Interviewer: What is the target?

Designer: A YbhB/YbcL family Raf kinase inhibitor-like protein. The site is mostly loops with a few strand residues, and the binder is an antibody Fv.

Interviewer: The target sequence is: MKLKSEDFVDNGSIPSEFTCDGRDVSPQLSWEDVPEKTKSFALAVTDPDCPIGTWIHWLVYDISKDMREIERESLPEGTKEVDNDFGKKSYGGPCPPSGTHRYFFTLYALDTEHLEGVNKRNFIEKVEKHTIEKAEIKGLYRRQ

The starting design is: VH: QITLKESGPTLVKPTQTLTLTCTVSGFSITEYIIHWIRQPPGKALEWLGVINDKGDTLYNAAFMSRLTITKDNSKNQVVLTMNNMDPVDTATYYCARSTQYELYFQYWGQGTLVTVSS VL: DIQMTQSPSSLSASVGDRVTITCKASQDIGENVAWYQQKPGKAPKLLIYDADERFTGVPDRFSGSGYGTDFTFTISSLQPEDIATYFCQQYTSFTYTFGQGTKLEIK

A model of the two together, with the target as the first chain:
Amino acid sequence: MKLKSEDFVDNGSIPSEFTCDGRDVSPQLSWEDVPEKTKSFALAVTDPDCPIGTWIHWLVYDISKDMREIERESLPEGTKEVDNDFGKKSYGGPCPPSGTHRYFFTLYALDTEHLEGVNKRNFIEKVEKHTIEKAEIKGLYRRQ
Amino acid sequence: QITLKESGPTLVKPTQTLTLTCTVSGFSITEYIIHWIRQPPGKALEWLGVINDKGDTLYNAAFMSRLTITKDNSKNQVVLTMNNMDPVDTATYYCARSTQYELYFQYWGQGTLVTVSS
Amino acid sequence: DIQMTQSPSSLSASVGDRVTITCKASQDIGENVAWYQQKPGKAPKLLIYDADERFTGVPDRFSGSGYGTDFTFTISSLQPEDIATYFCQQYTSFTYTFGQGTKLEIK
């Protein structure tokens, strides 16, 4: 499975439009080479470089097995979100307090159609129990 | 039992450097995040800064020019150093613990009052 | 910095009364509010986190609500042991900030 974006390349800079210095909207994501047994997808966007701890920017689950793209500033019907570390059930863009931070966009192909009882604290554990395969790209951002 | 305890001088003269030590037990500072927070008498709490499990720091911009937070993993201690103390820095100083997922403060030290006067 | 403006600054009420305290954030912080009780000479005690979640062991008379910029903390039936200062904290930004506090007294 491969994950990519029209808006940044792996190990490349994330445009300010998708950050707290701009419109703070989610970037486009697309994927291919999906495992045949896949019943849904989940997505996590995290920053491990925050001194306060790994910062959760976006948690998404119940993405339809037929999806191969998430458009900018959008989610497919039936897709669900969990609170991020900004306290919102939405994308929160890069906003590093200092320096250049790494932002990991991790897509999980799952063997179940739906997840139950998901929250910020248990998201990764529940997702990993059902993961067939994952794909990841990393964006970089430094405050403007 | 999880505990945090602040220790150091309770009286400091203007312009002197304050050094406070937070000694913790019941957990390791190699696994948890320690904050320094102060409360001037009768006023709101002020967050000063943080040191994480890896030793990375983040400081409140209002204090960063005179504030240093360090740690000694072998002693399970976190040290606050604050230069050029002024009478307005008179406050009760707390250390507190957070995790990477729970960004509010369940565990606090008892606090130590530091008076800055001539 | 995100400012937390708390109201009222002091409050006097009778045992059994409903008490309401508010915090207003200077920008949208989602649900990232905690509420603390602080008795004189003591460290703060966490009561409410994520705007409306009661921390373990906290009595049911304490509750919170709100989202975005406007948050409310409620004591449904005031008890004598609830004499304290109460304050909010935001944790959406990397610089944590606190409300100035509401001193609660029993008349």

How should I read the results?

Designer: Structures and binding effects alike are computed, so experiments might disagree. HC and LC mark the antibody's heavy and light chains, each numbered sequentially; residues without a chain label are the target's.

Interviewer: The first candidate combines LC Ile29→Leu and LC Phe94→His. What happens?

Designer: Predicted binding is about the same, so the starting design stays. LC His94, in CDR-L3, rests against Cys50, Ile52, Trp55 and Pro97 as phenylalanine does, suggesting that another flat ring can serve. LC position 29 only grazes the target either way.

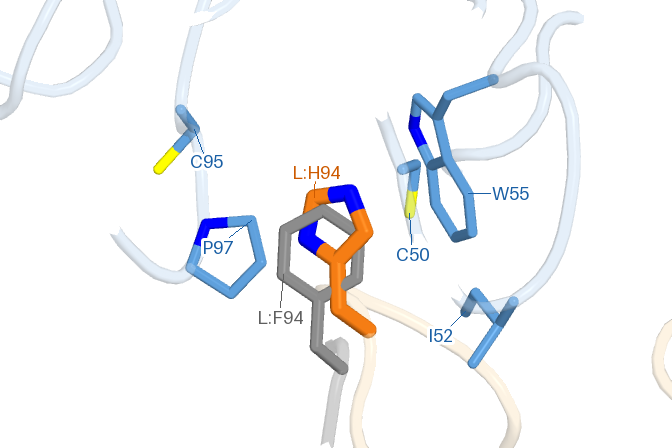
LC Phe94→His beside Cys50, Ile52, Trp55 and Pro97, with the old side chain gray, the new one orange and target residues blue. In every panel, a dashed line is a polar contact in that particular model; some don't hold up in repeat predictions, and the text doesn't count them.

Interviewer: What about HC Asn52→Trp with LC Asn32→Leu?

Designer: That candidate is predicted to bind far more weakly. HC Asn52 hydrogen-bonds to the Pro51 backbone, and LC Asn32 to the backbone of Asp85 and Phe86. Losing these small polar groups plausibly hurts, but the variant cannot be placed reliably, and neither swap can be singled out.

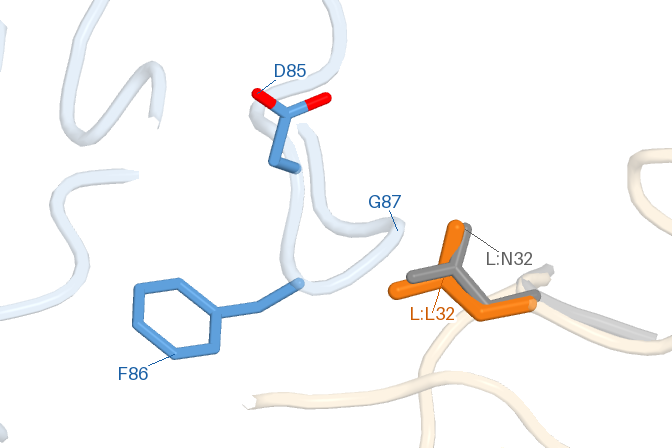
LC Asn32→Leu laid onto the earlier design's pose, near Asp85, Phe86 and Gly87.

Interviewer: And HC Leu58→Asp, in CDR-H2?

Designer: Predicted binding is much weaker. The leucine lies against Pro51 and Pro97, whose nonpolar rings probably make poor neighbors for a carboxylate. The new binding geometry is too uncertain to check that.

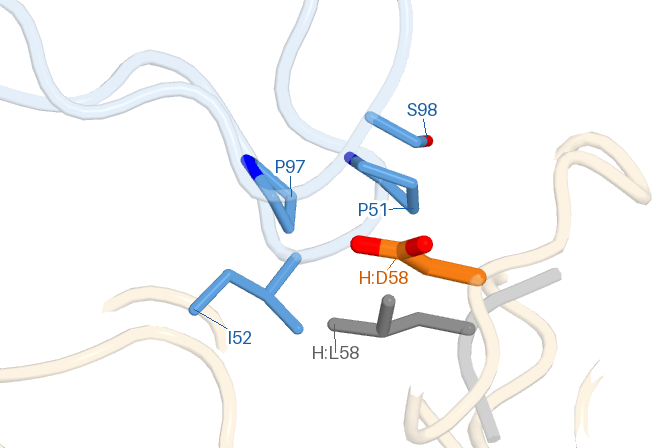
HC Leu58→Asp near Pro51, Ile52 and Pro97.

Interviewer: How does HC Ile33→Val fare?

Designer: It is predicted to bind more weakly. The CDR-H1 isoleucine sits against Ile52, and valine, one carbon smaller, may reach it less well, though no dependable structure emerges.

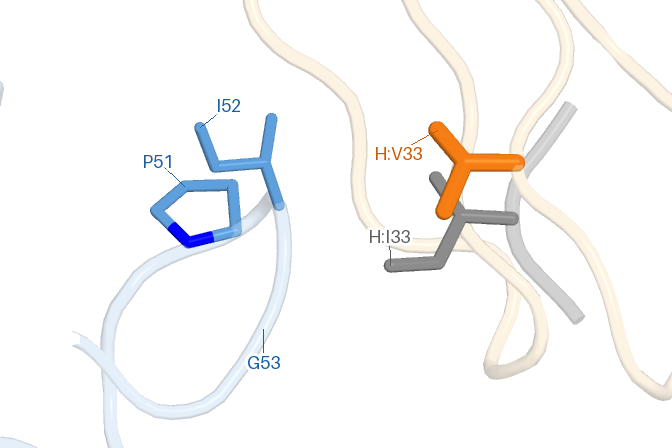
HC Ile33→Val near Pro51, Ile52 and Gly53.

Interviewer: What does LC Phe94→Tyr do?

Designer: This candidate is predicted to bind more tightly and becomes the best design so far. The ring keeps its partners, adds contact with Phe86 and Cys95, and hydrogen-bonds to the Cys95 backbone. Tyrosine seems to suit a nonpolar patch with a backbone group within reach of its hydroxyl.

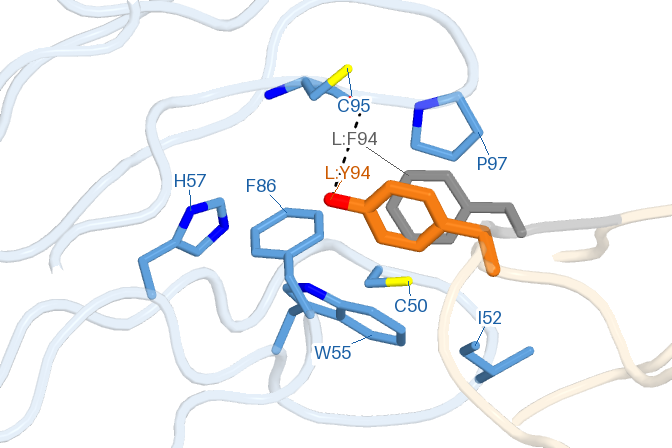
LC Phe94→Tyr among Cys50, Ile52, Trp55, Phe86, Cys95 and Pro97.

Interviewer: And next door, LC Ser93→Arg?

Designer: It is predicted to bind far more weakly, so serine stays. Serine only brushes Trp55 and arginine only brushes Phe86, while LC Glu31 gains contact with Asp83. These contacts don't explain so large a drop.

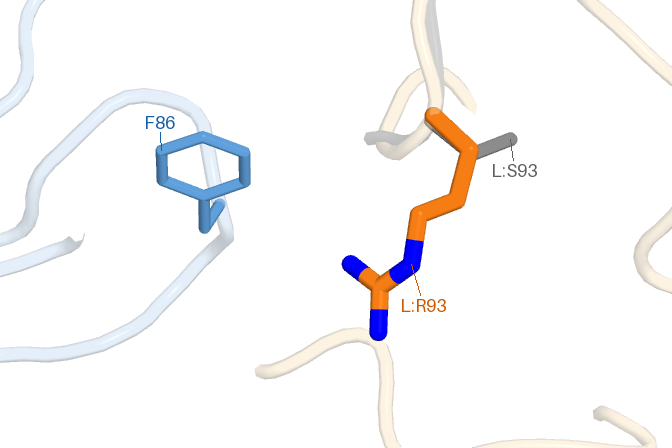
LC Ser93→Arg beside Phe86.

Interviewer: What about HC Tyr104→Arg, in CDR-H3?

Designer: Weaker binding is predicted. The tyrosine lightly touches Arg121, whereas arginine finds no lasting partner. LC Glu53 gains a salt bridge to Arg121, but HC Tyr101 loses its backbone hydrogen bond there. An added positive charge may unsettle that target arginine.

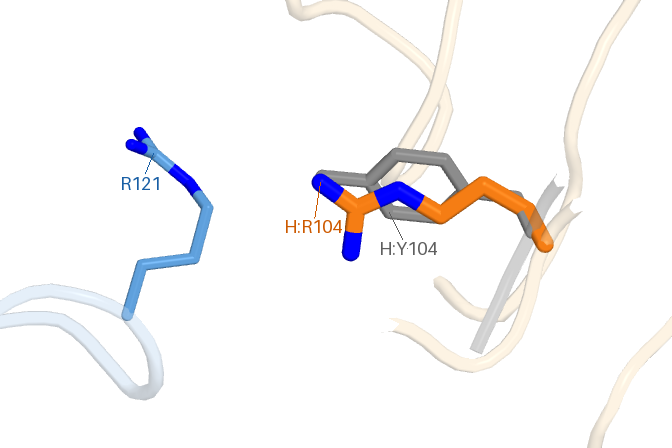
HC Tyr104→Arg beside Arg121.

Interviewer: And HC Leu103→His?

Designer: The design is predicted to bind far more tightly, and the swap is carried forward. Leucine simply leans on Trp55 and Asp85. Histidine lies against Gly53 and Trp55 while hydrogen-bonding to Asp85 and the backbone of Ile52 and Thr54. Its ring nitrogens probably satisfy polar groups that leucine cannot. Elsewhere, HC Asn52 gains a bond to the Cys50 backbone, and HC Tyr101 meets Ile56.

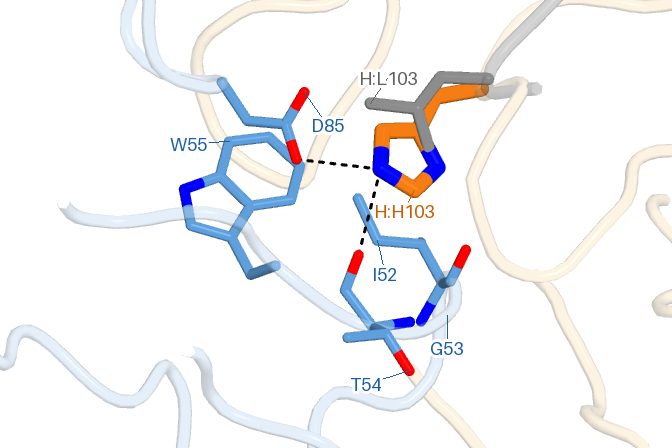
HC Leu103→His among Ile52, Gly53, Thr54, Trp55 and Asp85.

Interviewer: How does HC Gln100→Asp compare?

Designer: Predicted binding is essentially unchanged, so glutamine stays. Both residues hydrogen-bond to the backbone and side chain of Thr54, and aspartate's extra packing there brings no evident benefit.

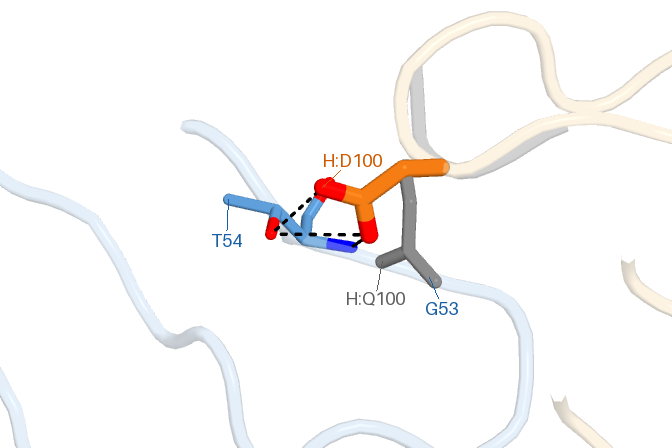
HC Gln100→Asp beside Gly53 and Thr54.

Interviewer: What about HC Asp53→Thr with LC Tyr94→Phe?

Designer: The pair is predicted to bind more weakly. HC position 53 has no stable target contact either way. LC Phe94 gives up the Cys95 contact and hydrogen bond, and HC Asn52 loses its bond to Pro51. That fits the earlier case for the hydroxyl, although the HC swap may contribute.

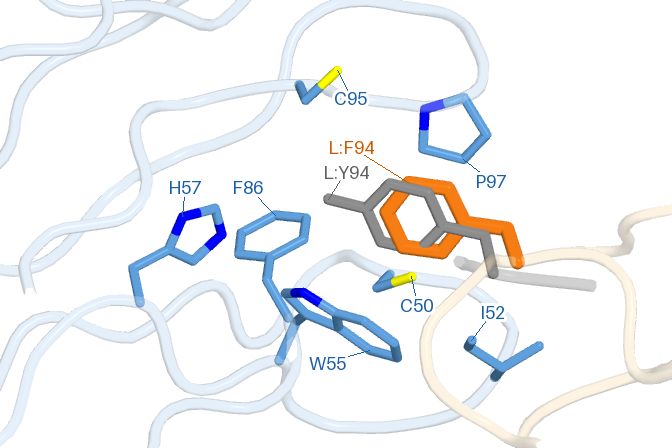
LC Tyr94→Phe among Cys50, Ile52, Trp55, Cys95 and Pro97.

Interviewer: And HC Gln100→Leu with LC Ser93→Ile?

Designer: Binding is expected to weaken. Leucine keeps the backbone-to-backbone bond with Thr54 but cannot make glutamine's side-chain bonds, a plausible cost. LC Ile93 only skims Trp55 and Phe86, yet the arginine result means it could matter too. HC Ile33 also gains contact with Ile52, while LC Tyr67 stops packing against Asp83.

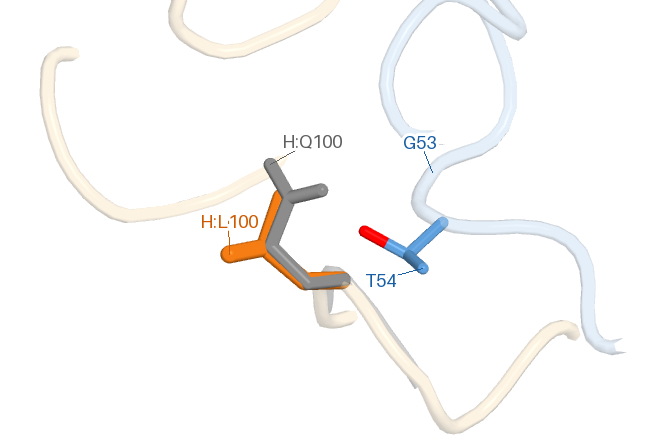
HC Gln100→Leu beside Gly53 and Thr54.

Interviewer: What does LC Gly30→Tyr do in CDR-L1?

Designer: It is predicted to bind far more weakly. Glycine hardly reaches Gly87, while tyrosine covers Phe86, Gly87 and Lys88. HC Lys54 gains a salt bridge with Asp49, and HC Tyr104 settles against Arg121. However, hydrogen bonds disappear between HC Asn52 and Pro51, LC Asn32 and Asp85, and LC Tyr67 and Asp83. The bulky ring may shift the antibody out of register.

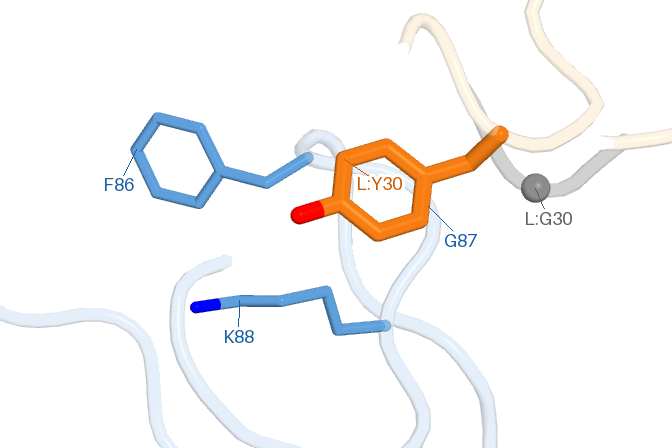
LC Gly30→Tyr beside Phe86, Gly87 and Lys88.

Interviewer: How about LC Thr92→Ala with LC Tyr96→Pro?

Designer: Together they are predicted to bind more tightly, and both enter the best design so far. Alanine keeps threonine's contact with Phe86, while proline gives up tyrosine's contact with Ile52. LC Gly30 gains a backbone-to-backbone bond with Gly87, and HC Asn52 loses its bond to Cys50. A reshaped CDR-L3 may seat the light chain better, but neither swap can take the credit alone.

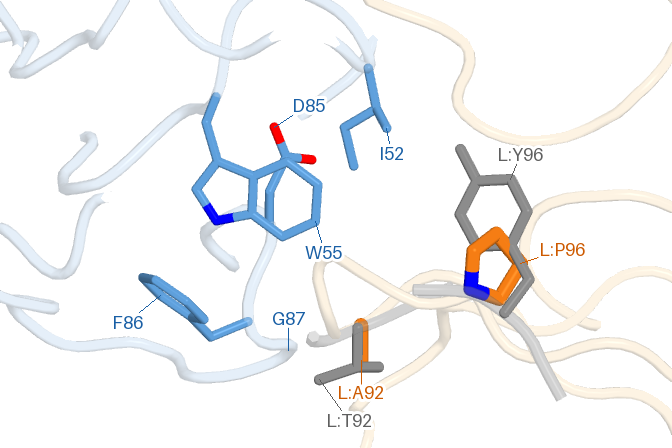
LC Thr92→Ala and LC Tyr96→Pro near Ile52, Trp55, Phe86 and Gly87.

Interviewer: And HC Tyr101→Glu?

Designer: Predicted binding holds about level, and tyrosine stays. Glutamate loses the ring's packing against Thr54 and Ile56 but still bonds to Arg121 through its own backbone. The bond from HC Asn52 to Pro51 also goes.

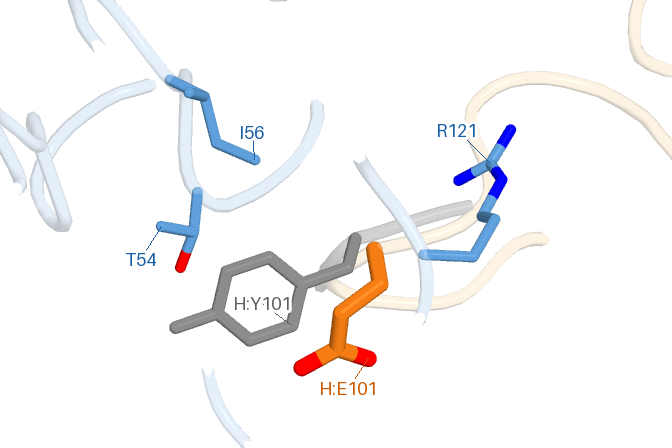
HC Tyr101→Glu near Thr54, Ile56 and Arg121.

Interviewer: What about HC Thr57→Val with HC Tyr101→Arg?

Designer: No real change in binding is predicted, so neither is kept. HC position 57 grazes Pro51 either way. HC Arg101 loses Thr54 but retains Ile56 and the backbone bond to Arg121, suggesting that the main chain matters most here. HC Asn52 again loses its Pro51 bond, so that bond alone seems dispensable.

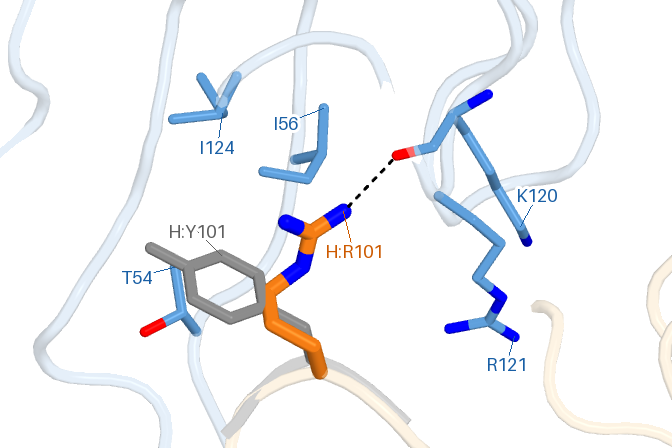
HC Tyr101→Arg near Thr54, Ile56 and Arg121.

Interviewer: Which design is best overall?

Designer: The one carrying HC Leu103→His, LC Thr92→Ala, LC Phe94→Tyr and LC Tyr96→Pro. It is predicted to bind far more tightly than the start, with a confidently modelled interface.

Its sequence is: VH: QITLKESGPTLVKPTQTLTLTCTVSGFSITEYIIHWIRQPPGKALEWLGVINDKGDTLYNAAFMSRLTITKDNSKNQVVLTMNNMDPVDTATYYCARSTQYEHYFQYWGQGTLVTVSS VL: DIQMTQSPSSLSASVGDRVTITCKASQDIGENVAWYQQKPGKAPKLLIYDADERFTGVPDRFSGSGYGTDFTFTISSLQPEDIATYFCQQYASYTPTFGQGTKLEIK

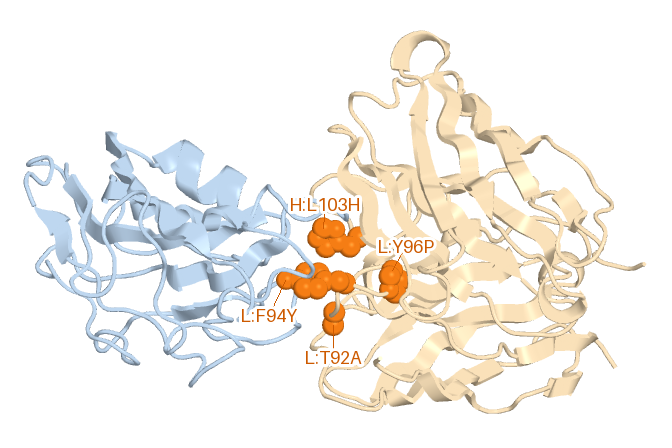
The whole final complex, with the target pale blue, the binder pale orange and side chains that differ from the start as orange spheres.

Interviewer: So what does this target want from a binder?

Designer: The predictions favor rings that both pack and hydrogen-bond around Trp55: histidine at HC 103, reaching Asp85 and the Thr54 backbone, and tyrosine at LC 94, reaching the Cys95 backbone. They favor nonpolar side chains at HC 33 and HC 58, near Pro51, Ile52 and Pro97, and LC Ala92 with LC Pro96 as a pair. Less certainly, they support a hydrogen-bonding side chain at HC 100 and keeping the asparagines at HC 52 and LC 32. HC 101 tolerates either charge.

They disfavor aspartate against the prolines, arginine at LC 93 or HC 104, and a bulky ring in place of LC Gly30, even though it touches more of the target.